The binder covers a mixed surface on its target, a YlxR domain-containing protein from Chloroflexota. Strands offer exposed backbone and aliphatic side chains, a neighbouring helical face presents alanines and a phenylalanine alongside glutamates, and loops add hydrophobic, acidic and basic residues.

The target sequence is MSKAKRKRSGVKHVPMRTCIGTRTQHPKRDMIRLIRTDDGHIVIDLTGKRSGSRGAYLSKSRAAAEQAIKYKRLEAEFGQPVLKEDEEAILAFFSQFD

The binder is a nanobody (VHH) that starts as EVQLVESGGGLVQPGGSLRLSCAASGFTFNLSVLSWVRQAPGKGLEWIGRIDFDGSTDYNPSLKSLVTISRDNSKNTLYLQMNSLRAEDTATYYCARDAYFSARVIPGNLGDLDVWGQGTTVTVSS

Backbone model:
Amino acid sequence: MSKAKRKRSGVKHVPMRTCIGTRTQHPKRDMIRLIRTDDGHIVIDLTGKRSGSRGAYLSKSRAAAEQAIKYKRLEAEFGQPVLKEDEEAILAFFSQFD
Amino acid sequence: EVQLVESGGGLVQPGGSLRLSCAASGFTFNLSVLSWVRQAPGKGLEWIGRIDFDGSTDYNPSLKSLVTISRDNSKNTLYLQMNSLRAEDTATYYCARDAYFSARVIPGNLGDLDVWGQGTTVTVSS
């Protein structure tokens, strides 16, 4: 029985996530996480420090945010209607990409 | 390691002006949302304002005429310009990073500020 469980790995593992807007896969590090706050807002999680089952990911493109809003995928993901002001803030944030 | 370090505090006479700096490291500064908060001796925390990734600002209405927040993304530095200082502006001033970008004008509570600096003390006294 081999005891040597090597902890060193020469293979980079790049976590992948599906963009809920475009339904395409991207490295997690290239994506923007959205979460629901306790007061019912959908917000951009700038730090990634809040854990929770309510997180969703969008790729860094204006099209990703537009598609998620157009097809109600934020509502589906978070199980609630999305406030218009939150949609506007999300689109404003994503307008910096492209 | 994420760090925020304030500087520029000190003793200033009433009517004077002061610019505080906040040096940031360990995170992507140009995508960040940052706030200034102060605490006068014996008082609670008072949110001053915030600046978004694109330079847009929101201020506490009671302080809006007295302060200006700005950022220099090339130096990873946040600034607070204060003018016409009075004795009641004596406080410890903190910079802090917002965990979120959202439609909220003022953070609902300061618990959304996830990293705080150690603070710099401003004393306004004749």

All structures and binding outcomes described here are computed predictions, not measurements. Residues are numbered sequentially along each chain, not by an antibody scheme. Each step mutates the binder and compares the variant with the baseline, the best design up to that point.

Step 1 is p.Ala99Leu, in CDR3, where the alanine forms a backbone-to-backbone hydrogen bond with target Leu46. With this mutation, predicted binding comes out weaker than for the baseline. The variant cannot be placed reliably on the target, but a plausible reason is that backbones this close leave little room for leucine. Ala99 stays.

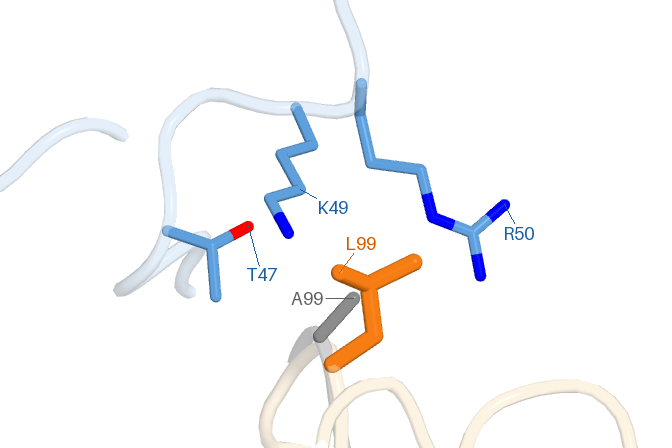
The p.Ala99Leu site, with the old side chain in gray, the new one in orange, and target Thr47, Lys49 and Arg50 in blue. Only one of the repeated predictions is pictured each time, with dashes for its possible hydrogen bonds; the text goes by what most predictions agree on, which may be fewer bonds.

Step 2 is p.Phe101Ile/p.Ala103Tyr, both in CDR3. Phe101 pairs its backbone with target Ile44 and rests against that residue, Leu46, Ala89 and Phe93, while Ala103 touches target Glu85. If both mutations are introduced, binding is expected to weaken. No dependable model of the complex emerges. Isoleucine may underfill the space of the ring, or tyrosine may crowd the helix, but the effects cannot be separated. Neither mutation is kept.

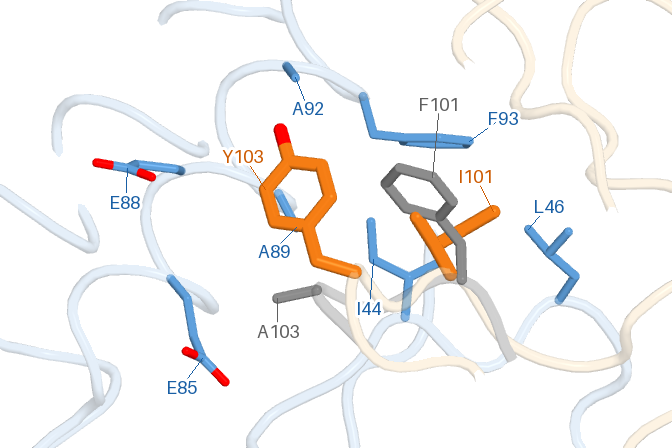
The p.Phe101Ile/p.Ala103Tyr sites, with target residues including Ile44, Leu46, Glu85, Ala89 and Phe93.

Step 3, p.Gly111Asn, changes a CDR3 glycine that has no persistent contact with the target. Computed scoring places the variant about level with the baseline. Asparagine finds no lasting partner either, which probably explains the indifference, and glycine is retained.

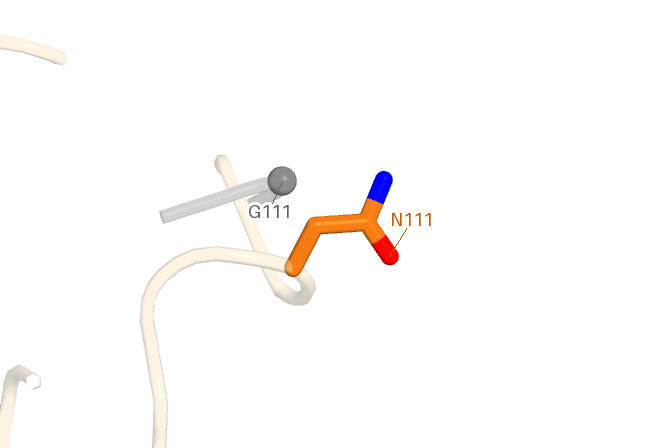
The p.Gly111Asn site, with no target residue near enough to draw.

Step 4 is p.Arg97Asn/p.Ala103Leu, again in CDR3. Arg97 lies against target Thr47, close to the like charge of target Lys49, and Ala103 touches target Glu85. The binder with this pair is predicted to outbind the baseline by a wide margin and becomes the new baseline.

Asn97 only grazes target Thr47, while Leu103 lies on Glu88 and Ala89 of the target helix. Elsewhere, binder Leu31 gains contact with target Phe93 and binder Asp114 with target Lys49, while binder Ser102 leaves target Val43. Relief of charge repulsion and fuller coverage of the helix may both help, but neither mutation can be credited alone.

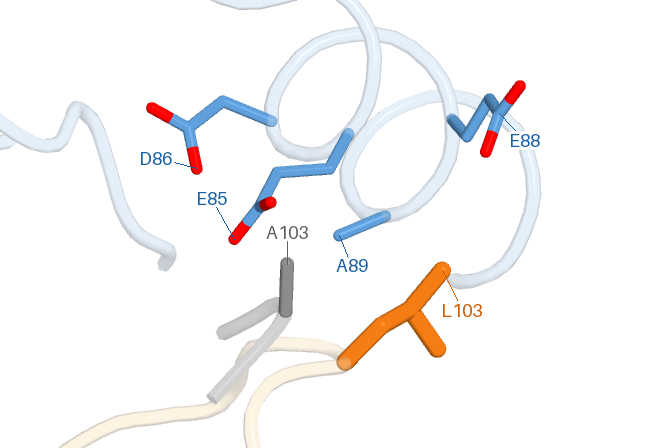
The p.Ala103Leu site, with target Glu85, Asp86, Glu88 and Ala89.

Step 5, p.Val33Ile, adds a carbon to a CDR1 valine that sits against target Leu46. With isoleucine, modelled binding comes out far weaker than for the baseline. The binder's placement becomes uncertain, so the reason is only an inference: the fit against the target leucine may already be too snug for extra bulk. Val33 stays.

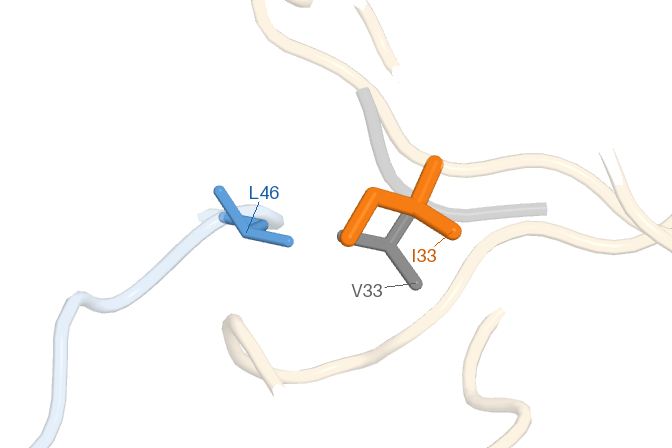
The p.Val33Ile site beside target Leu46.

Step 6 is p.Phe53Tyr, in CDR2, where the ring leans on target Phe93 and Gln96. If tyrosine is introduced, binding is predicted to weaken sharply. The ring keeps both neighbours and even gains a hydrogen bond to the backbone of target Ala92, so the contacts do not explain the loss. Stripping water from the hydroxyl may cost more than the bond returns. Phe53 is retained.

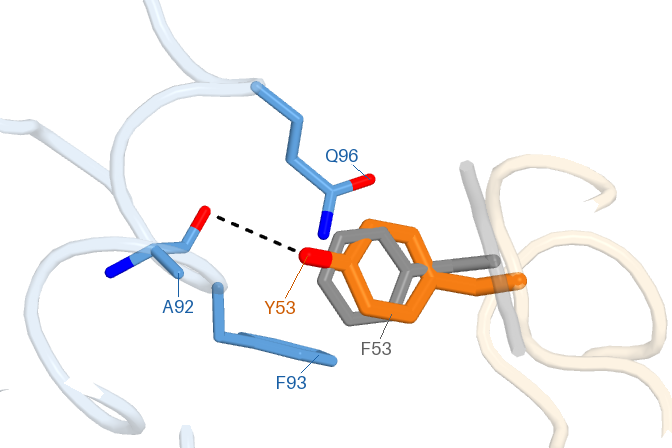
The p.Phe53Tyr site, with target Ala92, Phe93 and Gln96.

Step 7, p.Tyr100His, replaces a CDR3 tyrosine that touches target Ile35, Val43 and Arg50 and hydrogen-bonds to that arginine. Computed scoring puts the variant below the baseline. Of those partners, histidine keeps only Val43, apparently gaining nothing to offset the others. The mutation is dropped.

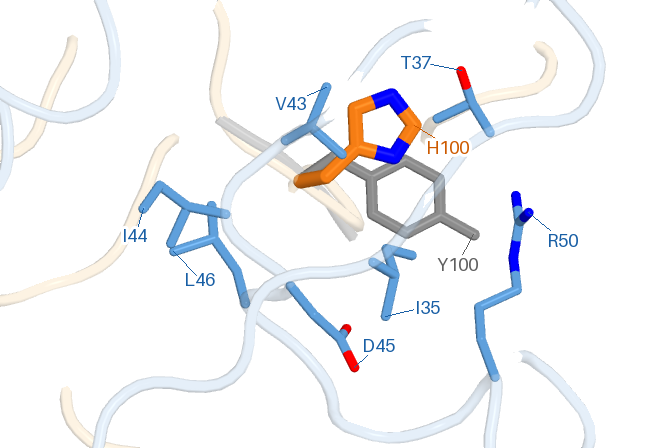
The p.Tyr100His site, with target residues including Ile35, Val43 and Arg50.

Step 8 is p.Phe101His, at the ring surrounded by target Ile44, Leu46, Ala89 and Phe93. The binder with histidine is predicted to fall far short of the baseline. It has no trustworthy bound position, but a smaller, polar ring is probably a poor match for this hydrophobic patch between strand and helix. Phe101 stays.

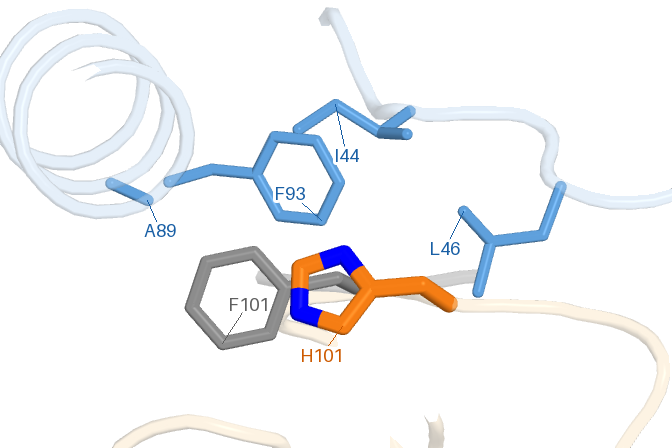
The p.Phe101His site among target Ile44, Leu46, Ala89 and Phe93.

Step 9, p.Asp114Gly, concerns a CDR3 aspartate that, in the current baseline, touches target Thr47 and forms a salt bridge with target Lys49. With glycine, predicted binding comes out weaker. The position no longer holds any stable contact, so the loss of the charge pair is a likely cause, perhaps along with a more flexible loop. Asp114 is kept.

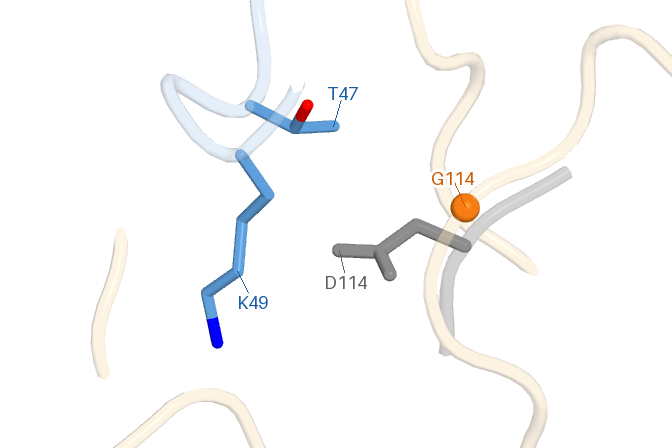
The p.Asp114Gly site, with target Thr47 and Lys49.

Step 10 is p.Ala99Ser, at the alanine whose backbone bonds to target Leu46. If serine is introduced, binding is expected to stay about the same. The backbone bond survives, suggesting that a small side chain fits where leucine does not, although the hydroxyl adds nothing evident. The baseline keeps alanine.

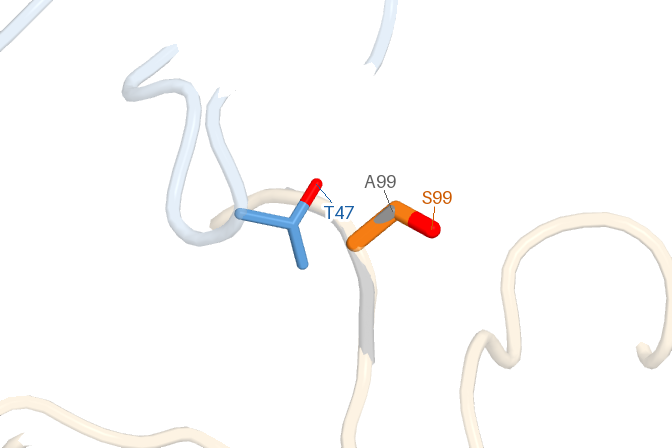
The p.Ala99Ser site beside target Thr47.

Step 11, p.Tyr100Thr, returns to the tyrosine that meets target Ile35 and Val43 and hydrogen-bonds to target Arg50. Computed scoring places this variant above the baseline, and it is carried forward.

Like histidine, threonine touches only target Val43, so its own contacts do not explain the difference. This time, however, binder Ser102 regains target Val43 and binder Asp112 forms a salt bridge with target Arg50. The short, β-branched side chain may favor an extended backbone and let its neighbours settle against the target.

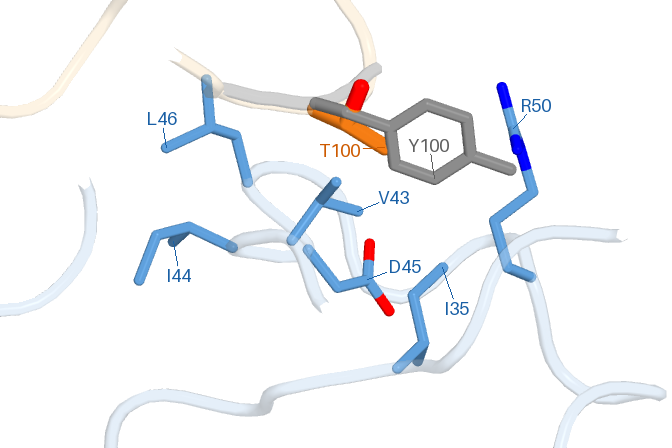
The p.Tyr100Thr site, with target residues including Ile35, Val43 and Arg50.

Step 12 is p.Leu31Lys/p.Ser102Arg. Leu31, in CDR1, now lies against target Phe93, Gln96 and Phe97, and Ser102, in CDR3, against target Val43. The binder with both mutations is predicted to underperform the baseline severely, and how it would sit on the target is unclear. Each puts a long, charged side chain on a largely nonpolar surface, so either or both could be responsible. The pair is discarded.

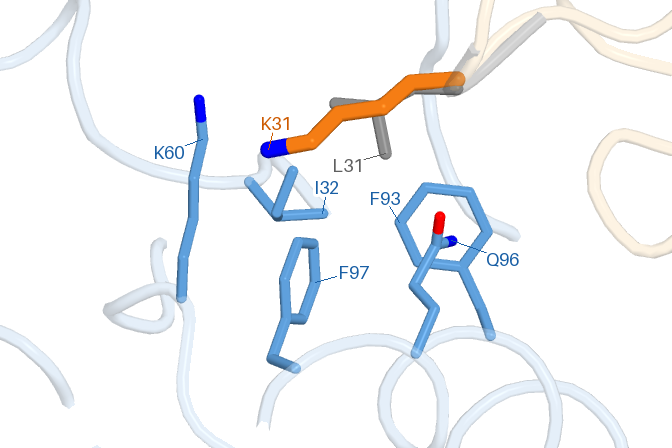
The p.Leu31Lys site, with the variant overlaid on the earlier design's pose, near target residues including Phe93, Gln96 and Phe97.

Step 13, p.Arg104Asn, changes a CDR3 arginine that forms salt bridges with target Asp39 and Glu85 and a hydrogen bond with target His41. With asparagine, computed binding comes out far weaker than for the baseline. No reliable complex is available to inspect, but a short, neutral side chain presumably can neither span these acidic residues nor complement their charge. Arg104 stays.

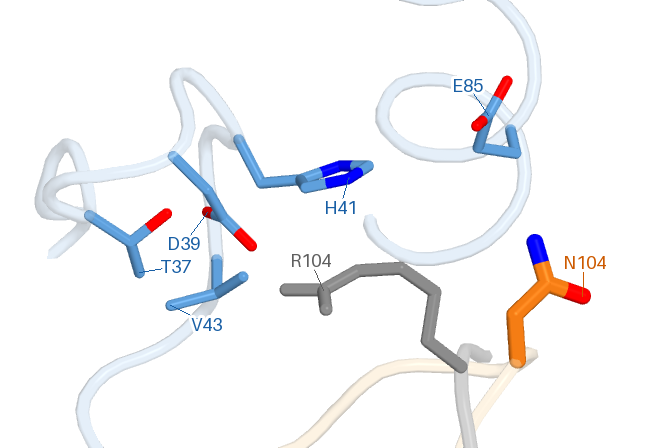
The p.Arg104Asn site, with target residues including Asp39, His41 and Glu85.

Step 14 is p.Thr28Asp, at a CDR1 position without a regular partner on the target. If aspartate is introduced, predicted binding hardly changes. The new side chain also makes no lasting contact, and its charge is probably too distant to matter. Threonine is retained.

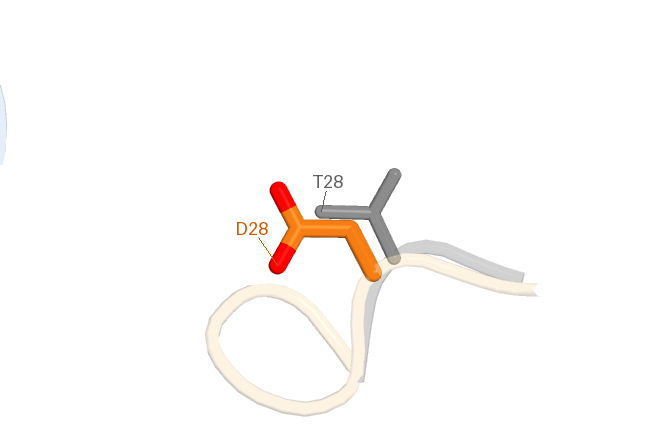
The p.Thr28Asp site, with no target residue close enough to show.

Step 15 is p.Phe53His/p.Arg104Tyr. Phe53 covers target Ala92, Phe93 and Gln96, while Arg104 engages target Asp39, His41 and Glu85. Computed scoring places the pair far below the baseline, with no convincing bound arrangement. The variant makes a packing ring polar and removes a paired charge. Earlier single mutations suggest that both positions are sensitive, but the share of each here is unknown. Neither change is kept.

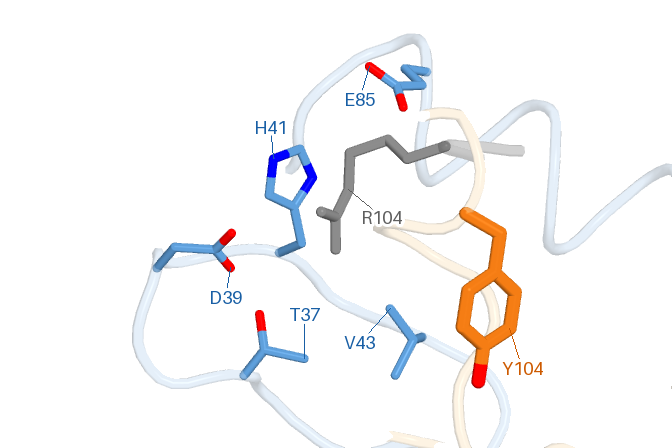
The p.Arg104Tyr site, with the variant overlaid on the earlier design's pose, near target residues including Asp39, His41 and Glu85.

Step 16, p.Asp52Thr, alters a CDR2 aspartate that makes no sustained contact with the target. The binder with threonine is predicted to outbind the baseline and replaces it. Thr52 has no sustained contact either, so direct interactions do not account for the gain. An indirect effect on the shape of CDR2, and thus on the adjacent Phe53, is one possibility.

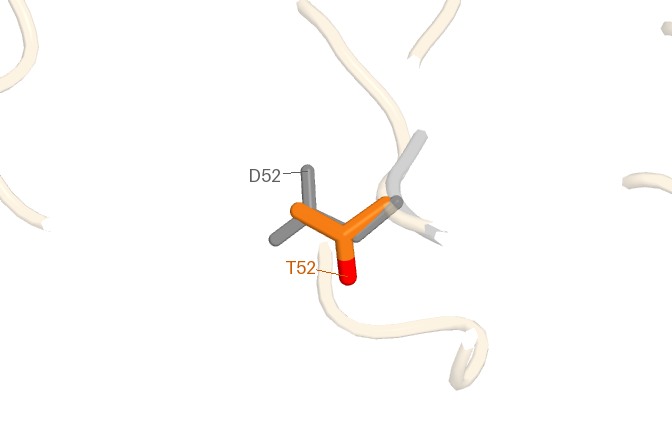
The p.Asp52Thr site, with no target residue within drawing range.

Step 17 applies p.Ala99Leu to this baseline, in which the alanine bonds through its backbone to the backbones of target Leu46 and Thr47 and touches target Lys49. With leucine, predicted binding comes out far weaker.

Leu99 keeps the bond to target Leu46 and presses on target Thr47 and Arg50, but its backbone bond to Thr47 is gone. Binder Gly111 and Leu113 lose their hydrogen bonds to target Lys49, and binder Asp114 trades its hydrogen bond to target Thr47 for a salt bridge with that lysine. The extra bulk seems to pry apart a network around the target loop. Alanine stays.

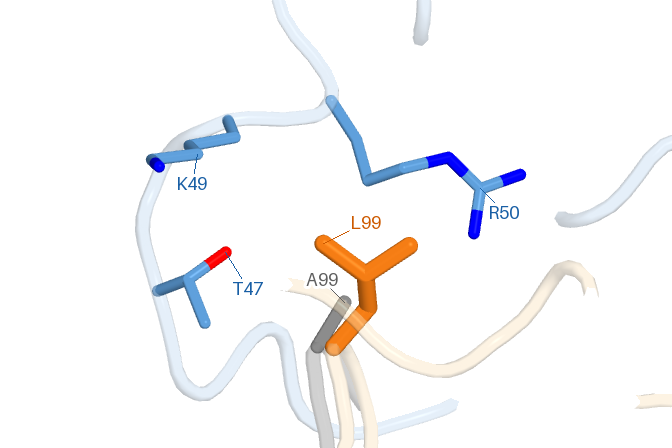
The p.Ala99Leu site, with target Thr47, Lys49 and Arg50.

Step 18 revisits p.Phe53Tyr, now next to binder Thr52, with the phenylalanine resting on target Ala92, Phe93 and Gln96. If tyrosine is introduced here, binding is expected to weaken. It hydrogen-bonds to the backbone of target Ala92 and Phe93 and still lies against Phe93 and Gln96. As before, the added bonding may not repay the burial of a polar group, and phenylalanine is kept.

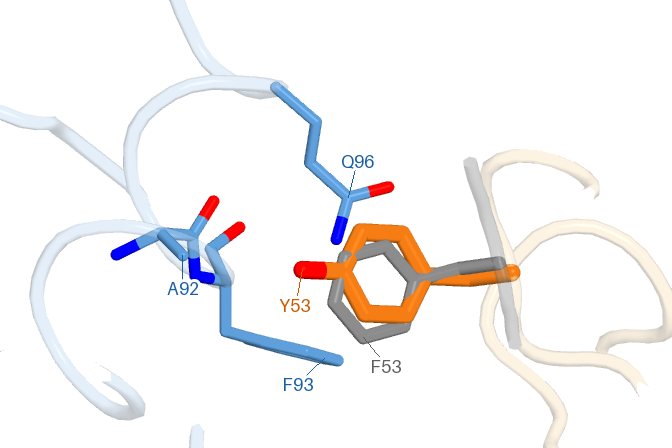
The p.Phe53Tyr site, facing target Ala92, Phe93 and Gln96.

Step 19 is p.Gly111Gln, at a glycine whose backbone now hydrogen-bonds to target Lys49. Computed scoring places the variant roughly level with the baseline. Glutamine preserves the bond, as might be expected of an interaction that does not use the binder's side chain. Glycine remains.

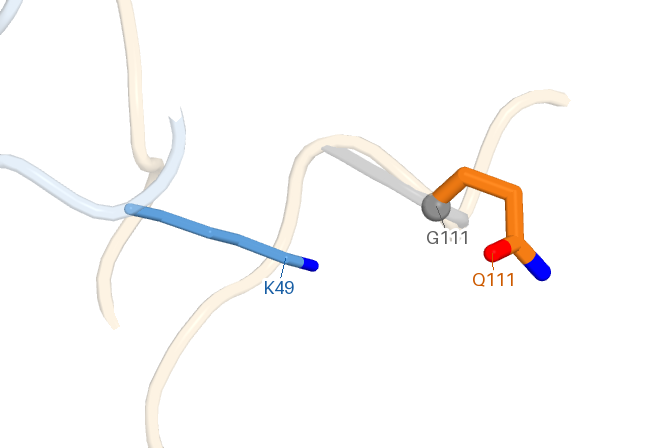
The p.Gly111Gln site beside target Lys49.

The best design overall is the baseline set in step 16, which carries p.Asp52Thr/p.Arg97Asn/p.Tyr100Thr/p.Ala103Leu. It is predicted to bind far better than the starting nanobody, and its interface is modelled with confidence.

Its sequence is EVQLVESGGGLVQPGGSLRLSCAASGFTFNLSVLSWVRQAPGKGLEWIGRITFDGSTDYNPSLKSLVTISRDNSKNTLYLQMNSLRAEDTATYYCANDATFSLRVIPGNLGDLDVWGQGTTVTVSS

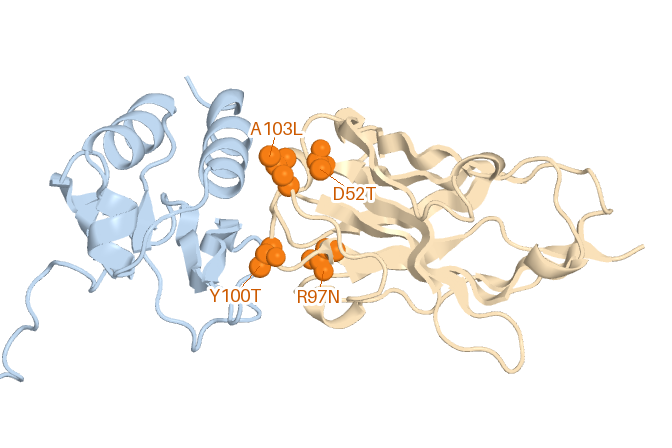
The whole final complex, with the target in pale blue, the binder in pale orange, and side chains that differ from the start as orange spheres.

Against this target, the predictions favor a closely fitted hydrophobic centre. Binder position 101 suits phenylalanine, set among target Ile44, Leu46, Ala89 and Phe93. Position 53 prefers phenylalanine to tyrosine on the target helix, and position 33 prefers valine to isoleucine against target Leu46. Binder Leu31 and Leu103 extend the packing, although neither position is tested alone.

Where CDR3 pairs its backbone with target Ile44, Leu46 and Thr47, the predictions favor compact side chains: alanine or serine at binder position 99 and threonine at 100. Around this centre they favor complementary charge, with binder Arg104 reaching target Asp39 and Glu85, binder Asp112 meeting target Arg50, and binder Asp114 beside target Thr47 and Lys49. A neutral residue at binder position 97 fits the same pattern, though its benefit is not isolated. Threonine is preferred to aspartate at binder position 52 despite having no lasting contact, while positions 28 and 111 tolerate the changes tried.

The predictions argue against extra bulk at binder positions 33 and 99, more polar rings at 53 and 101, and removal of the charged side chains at 104 and 114. Placing positive charges at 31 and 102 together is likewise disfavored, in keeping with a surface that appears to want nonpolar cover at its centre and matched charges at its edges.